Mutations at the interface between an antibody Fv and Serratia DNA polymerase V

The surface covered by the antibody on Serratia DNA polymerase V comprised an arginine-bearing N-terminal tail, the helix following it, and a second helical stretch rich in aromatic side chains, together with a few neighbouring residues. Nothing described here was measured: the structures and the effects of mutation were all predicted.

The target sequence was: MARRGEESWAFELARKREPTGRWIITVADFLRELQGVGFDWSPSQANEYIKFYQPTWRLQVEGDYGLNTYYKYSMNQ

The starting Fv was: VH: QVQLVQSGAEVKKPGASVKVSCKASGYTFTKAYMHWVRQAPGQGLEWMGYIQPKDGITNYHQNFKDRVTMTRDTSISTAYMELSRLRSDDTAVYYCARSSSYGEDDDDDDPWGQGTTVTVSS VL: DIVMSQSPSSLSASVGDRVTITCKSSQSLRLSFKGANALAWYQQKPGKSPKLLIYWASTRESGVPDRFSGSGSGTDFTLTISSLQPEDFATYYCQQDKRSYTFGQGTKLEIK

Residues were numbered sequentially along each chain. Each mutant was built on, and compared with, the best design so far, termed the working design.

The first mutant combined heavy-chain K31R + light-chain S32E. Lys31 had no stable partner, whereas Ser32, in CDR-L1, hydrogen-bonded to target Gln45 and Glu48. The result was a large predicted loss, and no reliable complex could be modelled. A glutamate beside target Glu48 plausibly exchanged a hydrogen bond for charge repulsion.

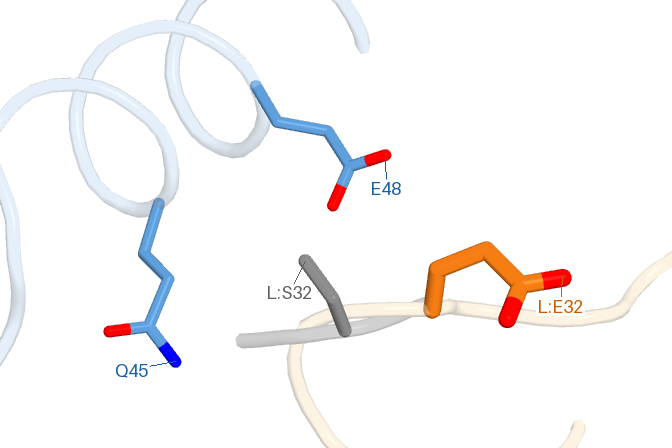
Light-chain S32E beside target Gln45 and Glu48, with the old side chain gray, the new one orange and target residues blue. These views use one predicted model apiece and draw its polar contacts as dashes; the text follows the consensus of the predictions, so the two can differ.

In heavy-chain Q52E + D55I + S100P, the main contact at stake was the salt bridge from CDR-H2 Asp55 to target Arg15. Gln52 only grazed target Glu12 and Gln54, and Ser100 the tail. The mutant came out behind in the prediction. The antibody shifted, with Ile55 against target Glu48, Phe52 and Tyr53, and Glu52 hydrogen-bonded to that tyrosine. These contacts apparently did not compensate for others lost at target Met1, Ser8, Arg15 and Lys72.

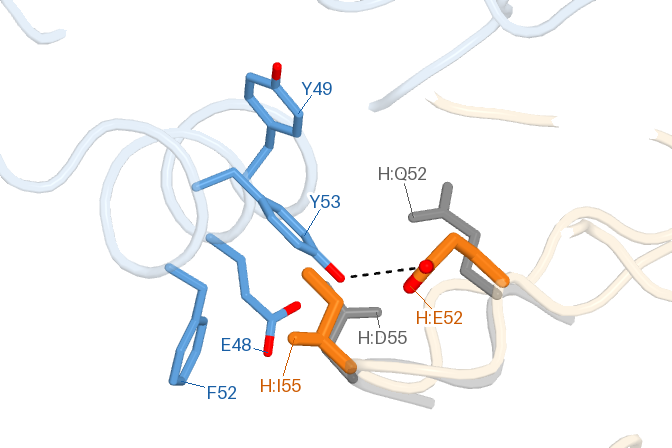
Heavy-chain D55I + Q52E with target Glu48, Phe52 and Tyr53, the old binder superposed on the new pose.

Heavy-chain K31S + light-chain D97F altered the unengaged lysine and a CDR-L3 aspartate that lay against target Arg3 and shared a backbone hydrogen bond with it. This pair fell far behind in the prediction, leaving the binding mode uncertain. A bulky, nonpolar ring may have been poorly suited to the charged tail.

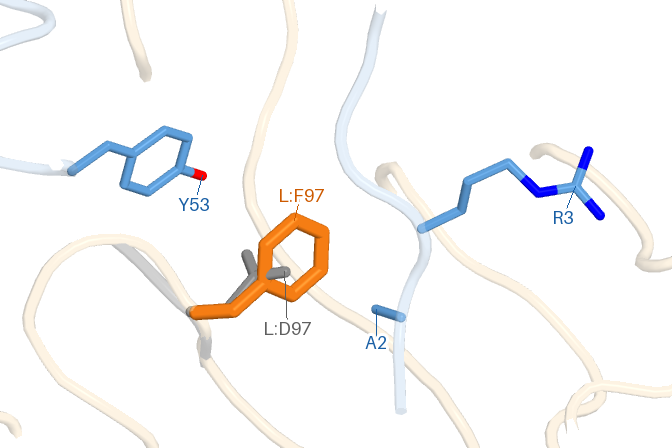
Light-chain D97F with target Ala2, Arg3 and Tyr53.

Next came heavy-chain S101D + light-chain Y55A. Ser101, in CDR-H3, made a backbone hydrogen bond with target Ser8, and framework Tyr55 rested against target Arg4. A large predicted loss followed, without a dependable structure. Possible causes were the missing ring and the extra charge in an already acidic loop.

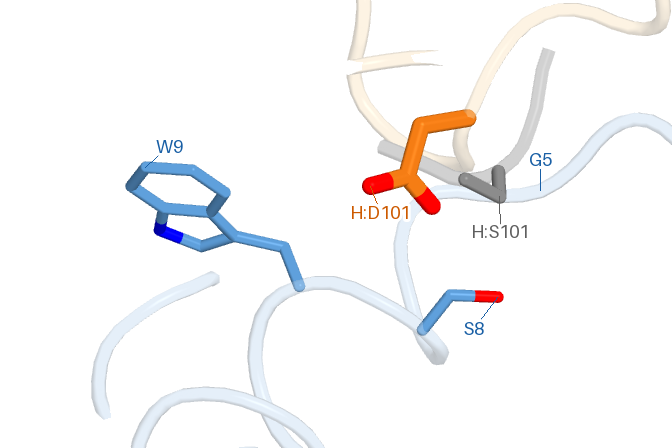
Heavy-chain S101D, superposed on the earlier pose, with target Gly5, Ser8 and Trp9.

Heavy-chain D55M + N59D changed two CDR-H2 residues: Asp55, paired with target Arg15 but also close to target Glu12, and Asn59, which touched target Thr56. The prediction put this mutant far behind and could not place it securely. Losing the salt bridge may have outweighed any relief of repulsion, although Asp59 could equally have been responsible.

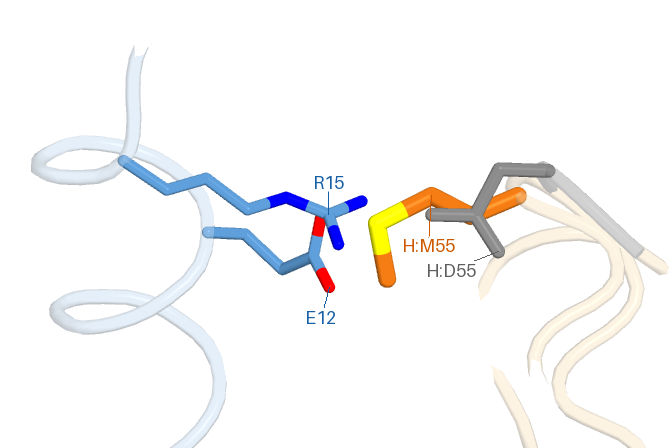
Heavy-chain D55M, superposed on the earlier pose, with target Glu12 and Arg15.

Heavy-chain R98M + S99V + light-chain F33T involved both the tail and the helices. Arg98 and Ser99, in CDR-H3, contacted target Met1, while CDR-L1 Phe33 nestled among target Glu7, Trp41, Gln45, Glu48, Tyr49 and Tyr53. The predicted loss was large, and no convincing complex emerged. Threonine was probably too small and polar to fill that aromatic site, though the heavy-chain mutations may have contributed.

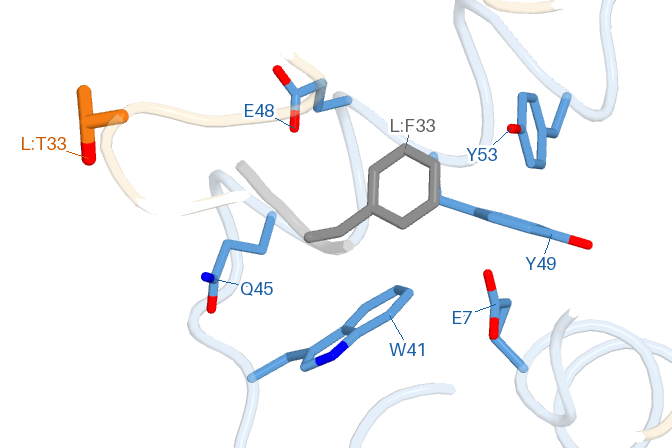
Light-chain F33T, superposed on the earlier pose, with target Trp41, Tyr49 and Tyr53.

In heavy-chain N59V + light-chain K34N, the replaced asparagine had touched target Thr56, and the CDR-L1 lysine had bonded to target Glu7 and the backbone of target Arg4. The mutant came out far behind in the prediction. Its orientation was unresolved, so the loss of polar contacts remained only a tentative explanation.

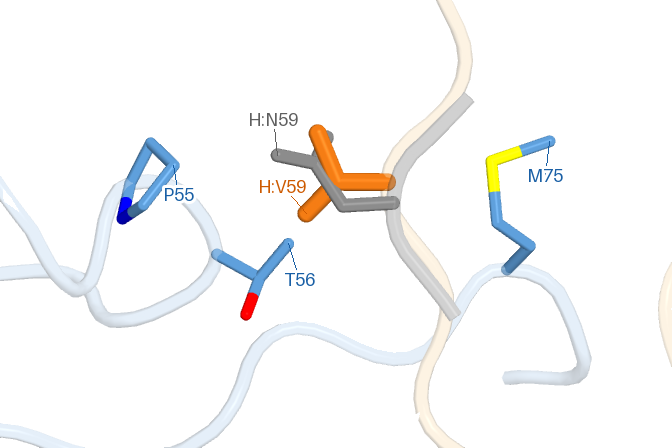
Heavy-chain N59V with target Pro55, Thr56 and Met75.

Heavy-chain Q52E + light-chain D97E, still on the starting sequence, gave a charge to the loosely engaged glutamine and lengthened the aspartate beside target Arg3. It produced a large predicted gain and became the working design. Glu97 hydrogen-bonded to the backbone of target Ala2 and made a backbone hydrogen bond with target Tyr53, while Glu52 merely brushed target Gln54. Light-chain Tyr42 and Gln95 now engaged target Met1, although heavy-chain Arg98 and light-chain Lys34 and Tyr55 lost contacts. The longer acid may have seated the tail better between the chains, but neither mutation was examined alone.

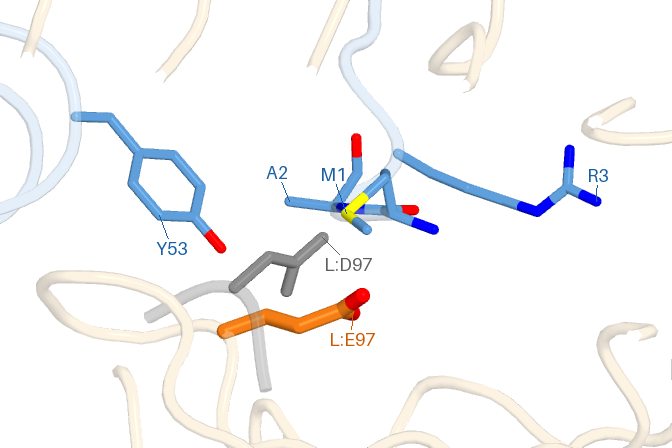
Light-chain D97E with target Met1, Ala2, Arg3 and Tyr53.

On this background, heavy-chain M34I + K54N replaced a methionine without lasting target contact and a CDR-H2 lysine salt-bridged to target Glu12. The outcome was a predicted loss. Ile34 remained uninvolved and Asn54 scarcely reached target Glu12 and Arg15, making the missing charge pair the likeliest cause.

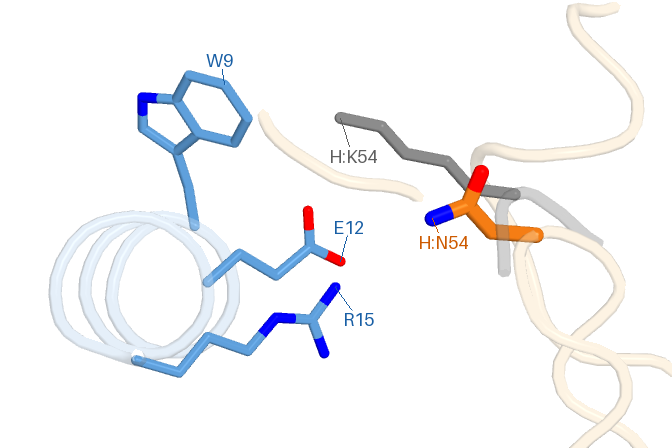
Heavy-chain K54N with target Trp9, Glu12 and Arg15.

Of the residues changed in heavy-chain K31R + Y102G + light-chain K34R, only CDR-H3 Tyr102 had a consistent partner, target Ser8. This mutant came out behind in the prediction. Arg34 bonded to target Glu7 and the backbone of target Arg3, but Gly102 only skimmed the tail. Removing the ring, and perhaps loosening the loop, seemed to cost more than the new bonds supplied.

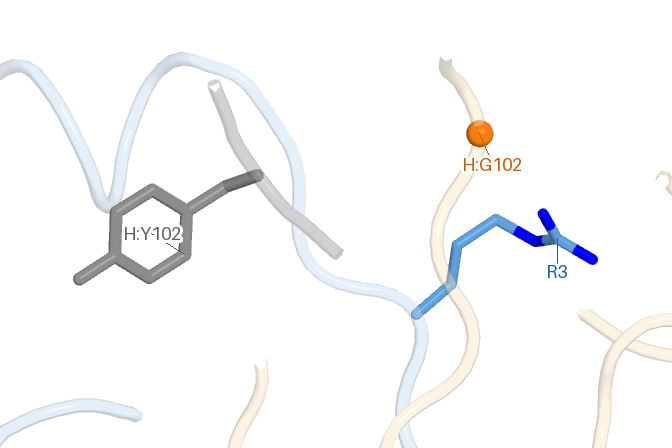
Heavy-chain Y102G near target Arg3, the old binder superposed on the new pose.

Heavy-chain Y102P + light-chain F33H + Y101L exchanged three aromatic residues: Tyr102 against target Ser8, Phe33 in the aromatic site, and CDR-L3 Tyr101 at the edge of target Tyr53. A large predicted loss resulted, with no trustworthy arrangement of the complex. Reduced aromatic packing or a proline-distorted CDR-H3 could have accounted for it.

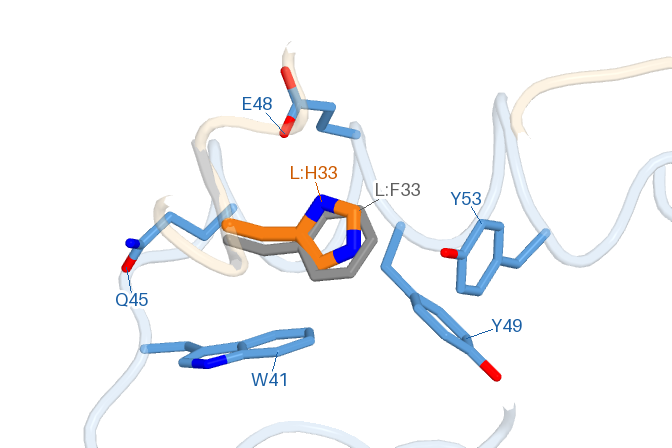
Light-chain F33H with target Trp41, Tyr49 and Tyr53.

Light-chain Y55W + K98M changed a framework tyrosine, by now without a steady partner, and a CDR-L3 lysine lying against target Phe52. The mutant finished far behind in the prediction. Yet Met98 still touched target Phe52, Trp55 reached target Arg3, and light-chain Lys34 met target Tyr53. The contacts did not explain the result.

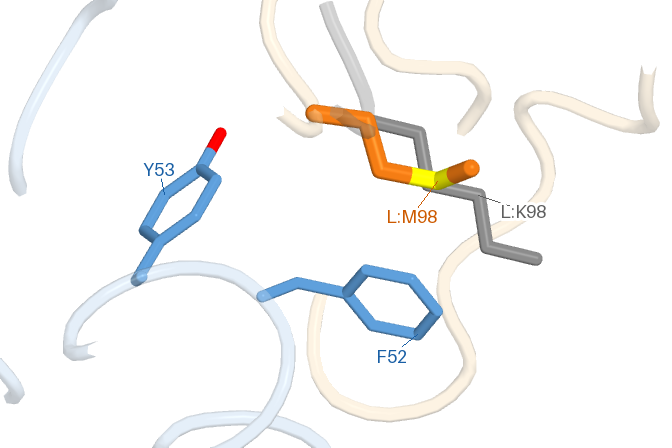
Light-chain K98M with target Phe52 and Tyr53.

In heavy-chain G56D + Y102W + light-chain R30Y, the tyrosine on target Ser8 was changed alongside two peripheral residues, Gly56 near target Met75 and Asn76, and Arg30 near target Glu48. The mutant came out ahead in the prediction and became the working design. Trp102 spread across target Arg4, Gly5, Ser8 and Trp9, whereas Asp56 and Tyr30 made little or no contact. Elsewhere, heavy-chain Glu52 gained a salt bridge to target Arg15, and heavy-chain Asp55 and Ala97 met target Trp23 and Met1, respectively. Broader coverage of the first helix by the indole was a plausible reason, though its effect was not isolated.

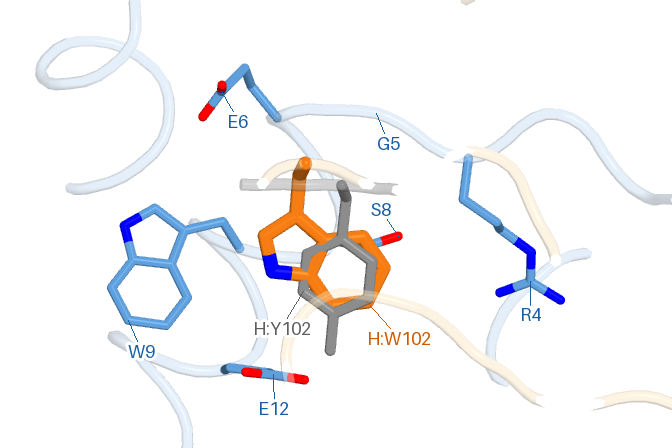
Heavy-chain Y102W with target Arg4, Gly5, Ser8 and Trp9.

Heavy-chain D109N + light-chain F33H + E97R followed. Asp109 lightly touched target Arg3, Phe33 occupied the aromatic site, and Glu97 linked target Ala2 and Tyr53. The predicted loss was large, and the antibody had no well-defined placement. Charge reversal beside the basic tail and a smaller, more polar ring were both credible causes.

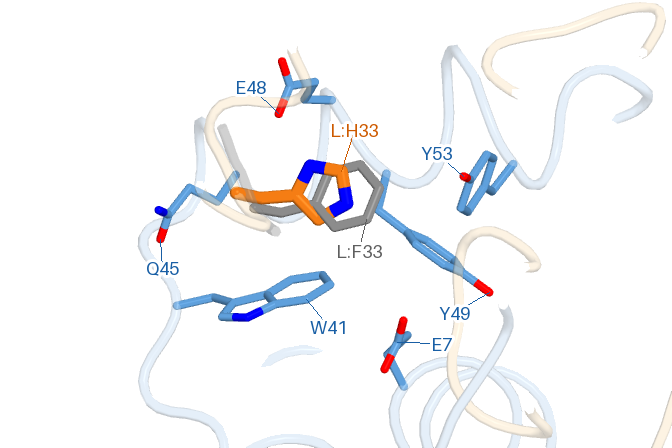
Light-chain F33H, superposed on the earlier pose, with target Trp41, Tyr49 and Tyr53.

Heavy-chain S99F + D108Y + light-chain F33I replaced a serine grazing the tail, an aspartate sharing a backbone hydrogen bond with target Arg3, and the phenylalanine in the aromatic site. It came out far behind in the prediction, with no reliable model of the complex. The added rings may have crowded the tail, and branched isoleucine probably could not reproduce the packing of a flat ring.

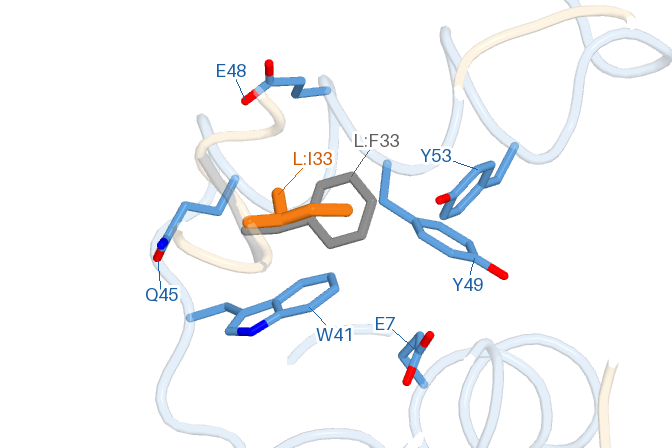
Light-chain F33I with target Trp41, Tyr49 and Tyr53.

The best design overall therefore carried heavy-chain Q52E + G56D + Y102W and light-chain R30Y + D97E. It came out far ahead of the start in the prediction, with a confidently modelled interface.

Its sequence was: VH: QVQLVQSGAEVKKPGASVKVSCKASGYTFTKAYMHWVRQAPGQGLEWMGYIEPKDDITNYHQNFKDRVTMTRDTSISTAYMELSRLRSDDTAVYYCARSSSWGEDDDDDDPWGQGTTVTVSS VL: DIVMSQSPSSLSASVGDRVTITCKSSQSLYLSFKGANALAWYQQKPGKSPKLLIYWASTRESGVPDRFSGSGSGTDFTLTISSLQPEDFATYYCQQEKRSYTFGQGTKLEIK

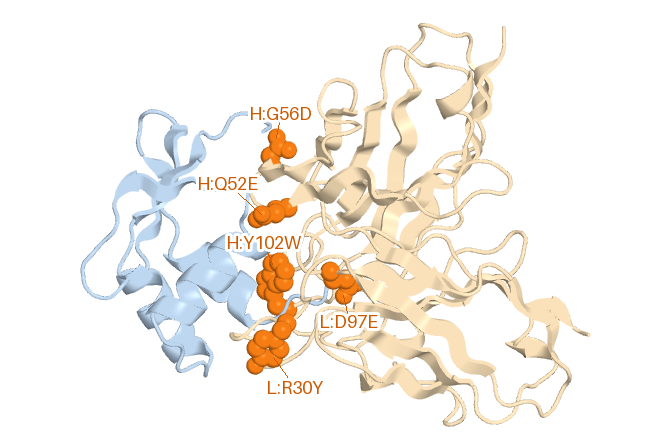
The final complex, with the target pale blue, the binder pale orange and side chains differing from the start as orange spheres.

Because mutations were always combined, preferences at single positions remained inferences. The predictions favored holding the target tail between the two chains, with target Met1 surrounded by heavy-chain His35, Val37 and Trp112 and light-chain Tyr42 and Gln95. Nearby they favored glutamate at light-chain position 97, while light-chain Glu61 paired with target Arg3. On the first helix, they favored a large aromatic residue at heavy-chain position 102 and complementary charges in CDR-H2: heavy-chain Lys54 for target Glu12, and heavy-chain Glu52 and Asp55 for target Arg15 just beyond it. On the aromatic helix, they favored retaining light-chain Leu31, the small, hydrogen-bonding Ser32 and especially Phe33, every replacement of which accompanied a large predicted loss. They disfavored mutants that placed an acid beside target Glu48, put phenylalanine or arginine at light-chain position 97, neutralized heavy-chain Lys54 or Asp55, replaced heavy-chain Asn59, or removed the aromatic ring at heavy-chain position 102.